User: The target is RNA polymerase alpha subunit C-terminal domain-containing protein: MRATLTREELFLLRTPVGNLPASRKLRRGCAQMGFRTLQEIMELGWGKLIHQQGFTYRWMNELTALLEQYQLLHLLQANPSADYR
The starting antibody Fv is: VH: DVQLQESGPSLVKPSQTLSLTCSVTGDSITRDSWSWIRKFPGNRLEYMGYVNVFGSARYNPSLKSRISITRDTSKNQYYLDLNSVTTEDTATYYCANLRRDYWGQGTLVTVSA VL: DIVLTQSPATLSVTPGNSVSLSCRASQSVINLLHWYQQKSHESPRLLIKYASTRVSGIPSRFSGSGSGTDFTLSINSVETEDFGMYFCQQLYSVHRTFGGGTKLEIK

The predicted pose of the binder on its target:
Amino acid sequence: MRATLTREELFLLRTPVGNLPASRKLRRGCAQMGFRTLQEIMELGWGKLIHQQGFTYRWMNELTALLEQYQLLHLLQANPSADYR
Amino acid sequence: DVQLQESGPSLVKPSQTLSLTCSVTGDSITRDSWSWIRKFPGNRLEYMGYVNVFGSARYNPSLKSRISITRDTSKNQYYLDLNSVTTEDTATYYCANLRRDYWGQGTLVTVSA
Amino acid sequence: DIVLTQSPATLSVTPGNSVSLSCRASQSVINLLHWYQQKSHESPRLLIKYASTRVSGIPSRFSGSGSGTDFTLSINSVETEDFGMYFCQQLYSVHRTFGGGTKLEIK
Repeated sequence: MRATLTREELFLLRTPVGNLPASRKLRRGCAQMGFRTLQEIMELGWGKLIHQQGFTYRWMNELTALLEQYQLLHLLQANPSADYR
Repeated sequence: DVQLQESGPSLVKPSQTLSLTCSVTGDSITRDSWSWIRKFPGNRLEYMGYVNVFGSARYNPSLKSRISITRDTSKNQYYLDLNSVTTEDTATYYCANLRRDYWGQGTLVTVSA
Repeated sequence: DIVLTQSPATLSVTPGNSVSLSCRASQSVINLLHWYQQKSHESPRLLIKYASTRVSGIPSRFSGSGSGTDFTLSINSVETEDFGMYFCQQLYSVHRTFGGGTKLEIK
């Protein structure tokens, strides 16, 4: 992760999605697409994320709501460059 | 049912610190993030910053070191301090939980000599 | 900062007619754009979240579309209670920004 994150924020990103207060739709979509943690999603970037098999905007809305709650939404970038990986 | 209420002075002199309180009822402020927004004369809205679920704050760069957003979880309140105000800081100030679309009623703060 | 440019600044409409309000972002925000309504002496109210998702309780005459940089709020058959200010807001960057607003007024 390229942003300076607190210990609590970094822990959150590394916590399995099944252990987060994530909606059932978010957890199910993550399982279907093979994402275990939010960190894996952030490293991919939304530019590639929207092309993942199983992606839906309804799932994306659940993801963004959870990230919004923790003010981490800005970490989801379109194309994580070498600076973003 | 969640309610937000701004309180503080309606008139502040230039160079002073504008201090506002948002009192939240109906939910704990520790489980979400909470924001301050202001509306200038002429209907322009400016996002000022937030305090997050962990108590960390981030601010609009245009406000730089003039702004501080803090919270007191025992009182279920969060605060705005804006230092060194000028007449350009005259605005209606809102506290809000933007994710859930909860807003206070807004409080007009006039900065005048 | 991500700049949101709303047009037109003012839109005069006769009730019953339909209108479209534009919001253009200076860079892609994917679908992370909200639409707010603010009537005189009221706090803003969220109408559409994530470009196209109508908030519960918002009349079906409101709809949102677009992604990336170009977004539209459509109001079919404008009613008298719809007059007021409309703002777009992006939440893609660390600091949310609002557009300059479109005033919807009676013709």
Where do they meet?

Expert: On a mostly helical patch around target Glu68, Gln71 and Leu73. Numbering is sequential along each chain; antibody residues are marked heavy or light, and all others are the target's. Every structure here, and every verdict on binding, is computed rather than measured.

User: What happens with heavy Ser33→Tyr, heavy Tyr50→Asn and light Arg96→Glu?

Expert: This is a better predicted binder and becomes the baseline. In CDR-H1, heavy Ser33 reached only Gln71; tyrosine packs there and also hydrogen-bonds to Glu68. Heavy Asn50 in CDR-H2 replaces packing on Gln71 with a hydrogen bond. Light 96 gives up its salt bridge to Glu68, and the pose shifts, so credit is hard to assign.

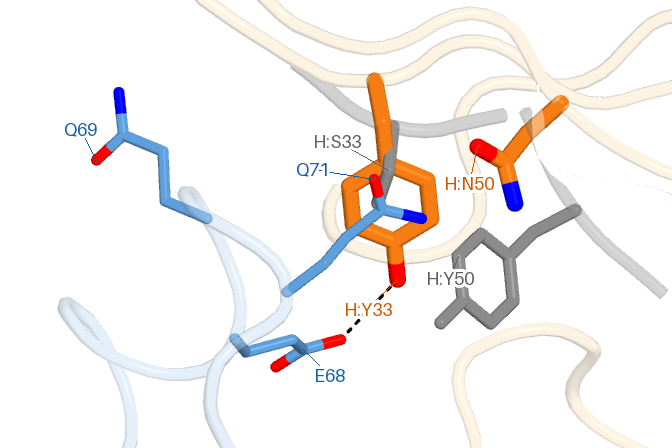
Heavy Ser33→Tyr and Tyr50→Asn near Glu68, Gln69 and Gln71, with old side chains gray, new ones orange and target residues blue. Here and below, any dashes link polar atoms that lie close in one sampled model; the description keeps to bonds found in a majority of the models.

User: Next, heavy Tyr33→His, light Leu32→Asp and light Leu91→Phe?

Expert: A far poorer predicted binder, with no reliable pose. In the baseline, heavy Tyr33 and light Leu91 contact Glu68, and light Leu32 rests on Leu73. Putting a charge against that leucine may be costly, but any of the three could be responsible.

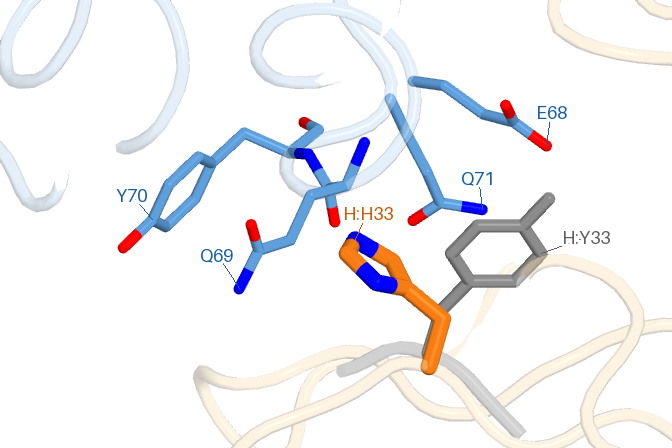
Heavy Tyr33→His overlaid on the baseline pose, near Glu68, Gln69, Tyr70 and Gln71.

User: And light His34→Glu with light Tyr50→Gly?

Expert: The pair makes a far poorer predicted binder that cannot be placed confidently. Glycine removes the CDR-L2 ring that packs on Thr64 and hydrogen-bonds to Glu68. Light His34 in CDR-L1 grazes Glu68, which would probably repel a glutamate.

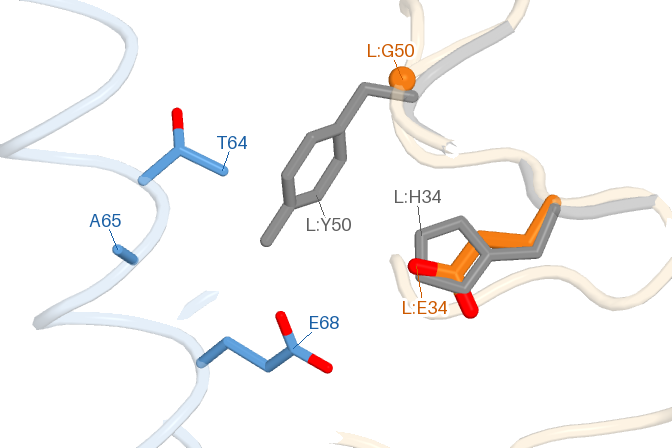
Light Tyr50→Gly and His34→Glu overlaid on the baseline pose, near Thr64, Ala65 and Glu68.

User: What about heavy Asn52→Arg and light His34→Lys?

Expert: They give a better predicted binder, and both are carried forward. Heavy 52 trades a hydrogen bond to Glu8 for a salt bridge with Glu9 and hydrogen bonds to Gln71 and the Tyr70 backbone. Light Lys34 turns a glancing contact with Glu68 into a salt bridge. Both plausibly suit this acidic surface.

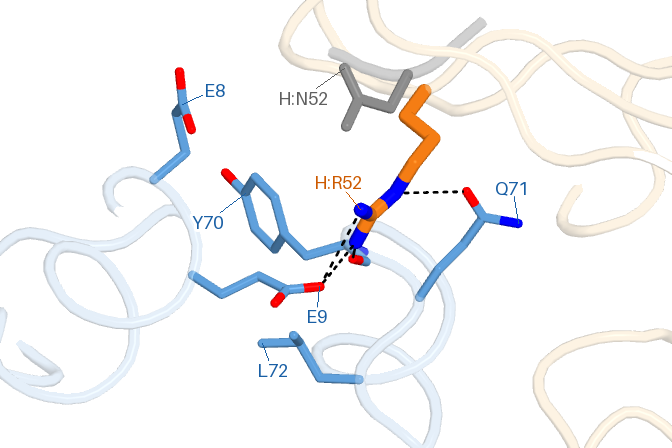
Heavy Asn52→Arg near Glu8, Glu9, Tyr70, Gln71 and Leu72.

User: How do heavy Tyr33→Ser and light Tyr92→Asn fare?

Expert: The result is a poorer predicted binder. Serine keeps the packing on Gln71 but loses Glu68 and Gln69. In CDR-L3, light Asn92 hydrogen-bonds to the backbone of Leu73 and Leu76, without tyrosine's packing on Leu73 and His74. The lost ring surface probably matters.

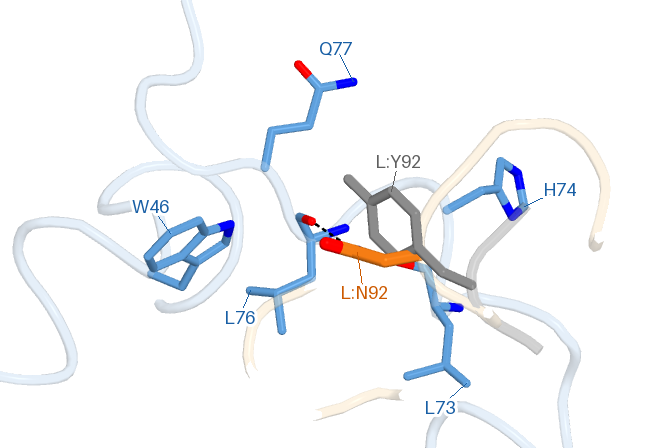
Light Tyr92→Asn near Trp46, Leu73, His74, Leu76 and Gln77.

User: Heavy Phe54→Tyr, light Ile30→Leu and light Ser93→Arg?

Expert: That is a far poorer predicted binder, in a shifted pose. Heavy 54 leaves Glu8, Leu12 and Tyr70 and merely brushes Thr6. Light Leu30 adds Ile50 and Met60 to its Trp46 contact, and light 93 moves from grazing His74 to packing on Pro80. These gains apparently cannot offset the heavy chain's losses, which include Tyr33's packing on Glu68 and Gln69.

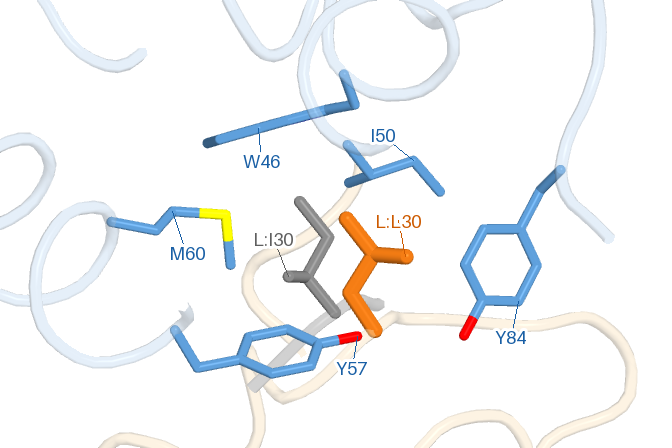
Light Ile30→Leu, with the old binder overlaid on the new pose, near Trp46, Ile50, Tyr57, Met60 and Tyr84.

User: What comes of heavy Arg99→His and light Glu96→Asn?

Expert: A better predicted binder, which becomes the baseline. In CDR-H3, histidine keeps arginine's packing on Glu68 and Gln69 and adds a hydrogen bond to the Ala65 backbone. Light 96 makes no lasting contact either way, though removing its negative charge may help near Glu68.

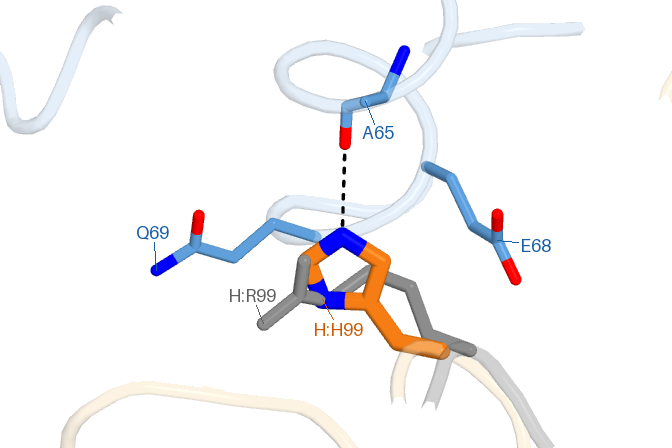
Heavy Arg99→His near Ala65, Glu68 and Gln69.

User: And heavy Asn50→Gly with heavy Leu98→Phe?

Expert: This trial yields a poorer predicted binder. Glycine loses the hydrogen bond to Gln71, while phenylalanine only skims Glu68, as leucine did. Heavy Tyr33 also loses Glu68 and Gln69, suggesting that its placement depends on its neighbors.

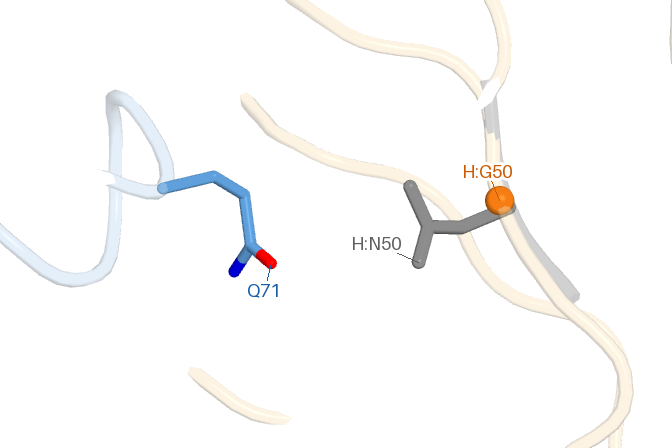
Heavy Asn50→Gly near Gln71.

User: What about light Leu32→Phe and light Leu91→Thr?

Expert: The variant is a poorer predicted binder. Phenylalanine keeps Leu73 and adds Thr64, but the smaller threonine hardly reaches Glu68 and Leu73, where leucine packed. Light Tyr50 also comes off Thr64, so the added bulk may simply displace existing packing.

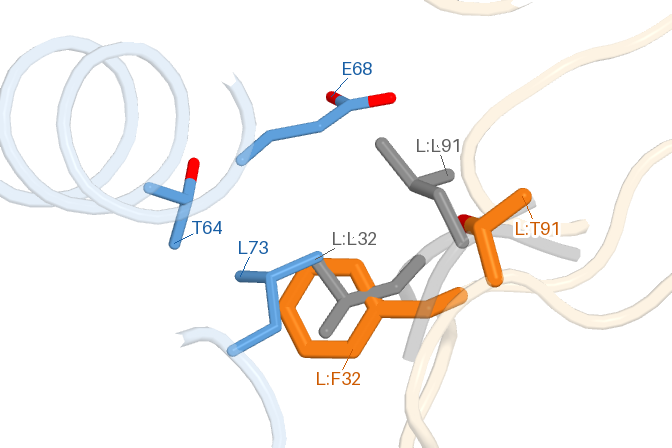
Light Leu32→Phe and Leu91→Thr near Thr64, Glu68 and Leu73.

User: Heavy Arg52→Ser and light Tyr92→His?

Expert: It is a comparable predicted binder, so the baseline stays. Serine sheds the Glu9 salt bridge and the hydrogen bonds to Tyr70 and Gln71. Histidine loses tyrosine's packing, keeps the backbone pairing with His74 and hydrogen-bonds to the Leu76 backbone. The contacts don't explain the tie, but heavy Arg52 may matter less than it appears to.

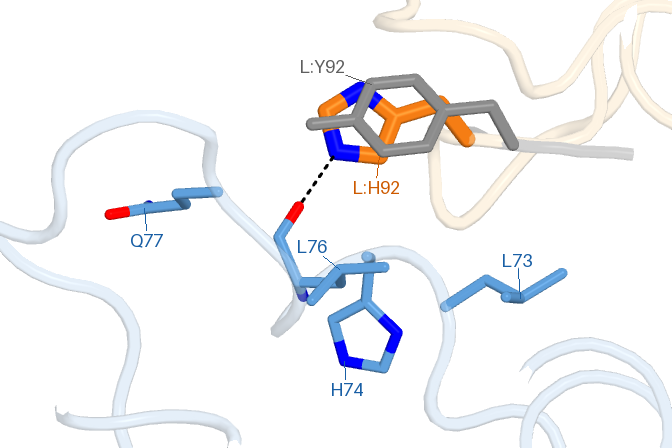
Light Tyr92→His near Leu73, His74, Leu76 and Gln77.

User: How about heavy Leu98→Pro and light Lys34→His?

Expert: Together they make a poorer predicted binder. At light 34, the salt bridge with Glu68 becomes a hydrogen bond. Proline loses leucine's faint touch on Glu68 and may distort CDR-H3. Heavy Arg52's hydrogen bonds to Tyr70 and Gln71 also disappear.

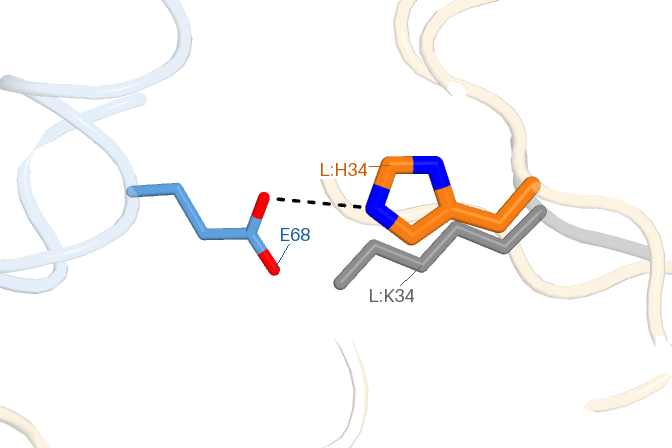
Light Lys34→His near Glu68.

User: And heavy Tyr33→Phe with heavy Asn50→Gln?

Expert: A far poorer predicted binder results, without a dependable pose. Phenylalanine lacks the hydroxyl that bonds to Glu68, and glutamine may be too long to reproduce asparagine's bond to Gln71. Both mutations look conservative, but this spot seems to demand precise geometry.

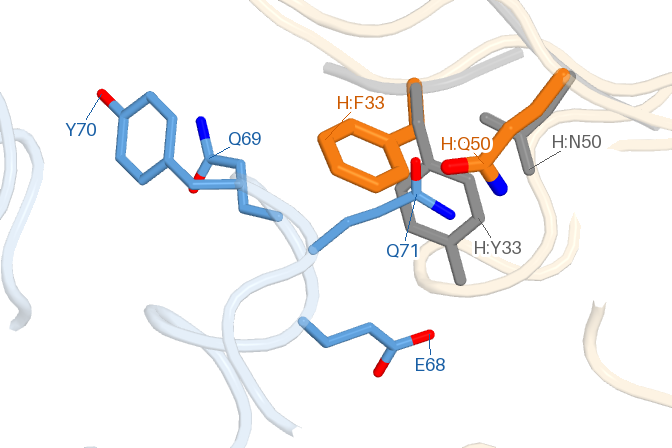
Heavy Tyr33→Phe and Asn50→Gln overlaid on the baseline pose, near Glu68, Gln69, Tyr70 and Gln71.

User: What do heavy Tyr33→Asn and heavy Arg58→His do?

Expert: They produce a far poorer predicted binder. Asparagine retains only packing on Gln71, apparently too short to reach Glu68. In CDR-H2, histidine loses arginine's packing on Gln71 and its hydrogen bond to that residue's backbone.

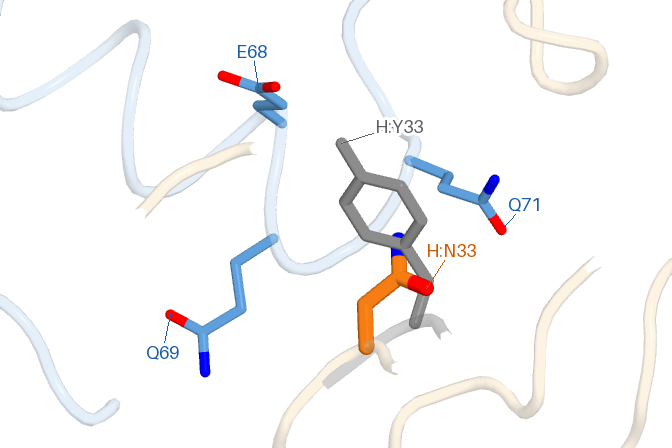
Heavy Tyr33→Asn near Glu68, Gln69 and Gln71.

User: Heavy Tyr33→Phe, heavy His99→Tyr and light Tyr92→Phe?

Expert: This one is a far poorer predicted binder, and its placement is uncertain. The hydroxyl that bonds to Glu68 is gone, and tyrosine may crowd histidine's spot beside Ala65. Light 92 keeps a ring that could still pack on Leu73 and His74, making it the less likely cause.

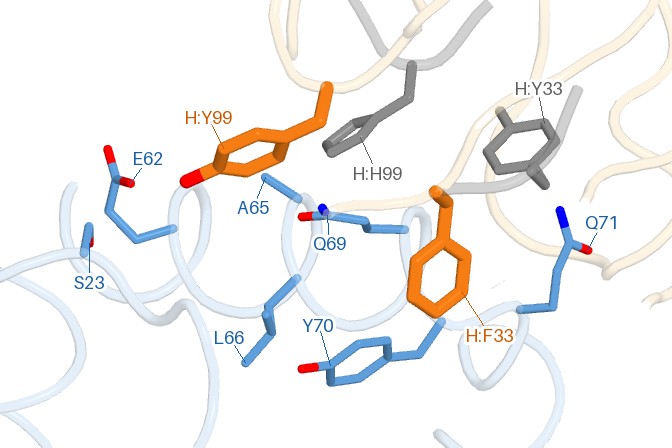
Heavy Tyr33→Phe and His99→Tyr near Ser23, Glu62, Ala65, Leu66, Gln69, Tyr70 and Gln71.

User: And heavy Arg58→Tyr with light Lys34→His?

Expert: The combination is a far poorer predicted binder. Heavy 58 loses its hold on Gln71, light 34 goes from a salt bridge to scarcely meeting Glu68, and heavy Tyr33's hydrogen bond to Glu68 breaks. Loosening both anchors at once probably explains it.

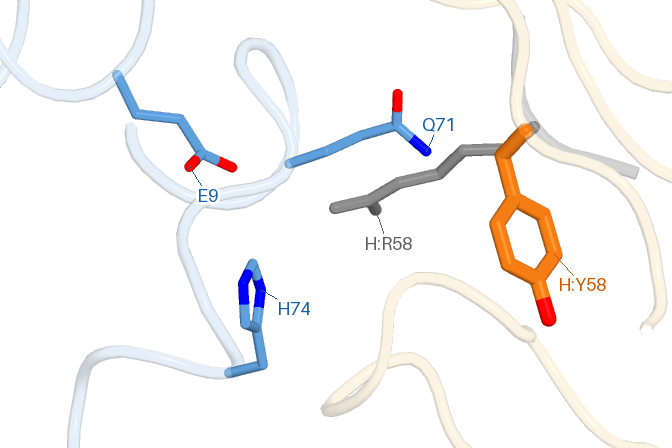
Heavy Arg58→Tyr near Glu9, Gln71 and His74.

User: Which design is best overall, and what does this target want?

Expert: The best carries heavy Tyr33, Asn50, Arg52 and His99 with light Lys34 and Asn96. It is a far better predicted binder than the start, with a confidently modelled interface: VH: DVQLQESGPSLVKPSQTLSLTCSVTGDSITRDYWSWIRKFPGNRLEYMGNVRVFGSARYNPSLKSRISITRDTSKNQYYLDLNSVTTEDTATYYCANLHRDYWGQGTLVTVSA VL: DIVLTQSPATLSVTPGNSVSLSCRASQSVINLLKWYQQKSHESPRLLIKYASTRVSGIPSRFSGSGSGTDFTLSINSVETEDFGMYFCQQLYSVHNTFGGGTKLEIK

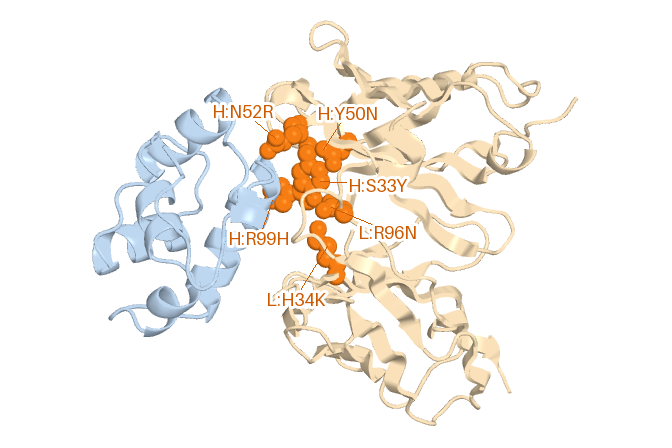
The final complex, target pale blue and binder pale orange, with side chains that differ from the start as orange spheres.

Since mutations came in groups, each position's role is inferred. The predictions favor surrounding Glu68 with hydrogen-bond donors and positive charge: heavy Tyr33, light Tyr50 and light Lys34. Gln71 suits polar partners, notably heavy Asn50 and Arg58, while heavy Arg52 seems more replaceable. Compact heavy His99 fits beside Ala65. Nonpolar packing completes the interface, with light Leu32, Leu91 and Tyr92 on Leu73, and heavy Phe54 on Phe11 and Leu12.

The predictions disfavor replacing heavy Tyr33, even with phenylalanine, placing acids at light 32 or 34, and trimming the side chains that reach Glu68 or Leu73.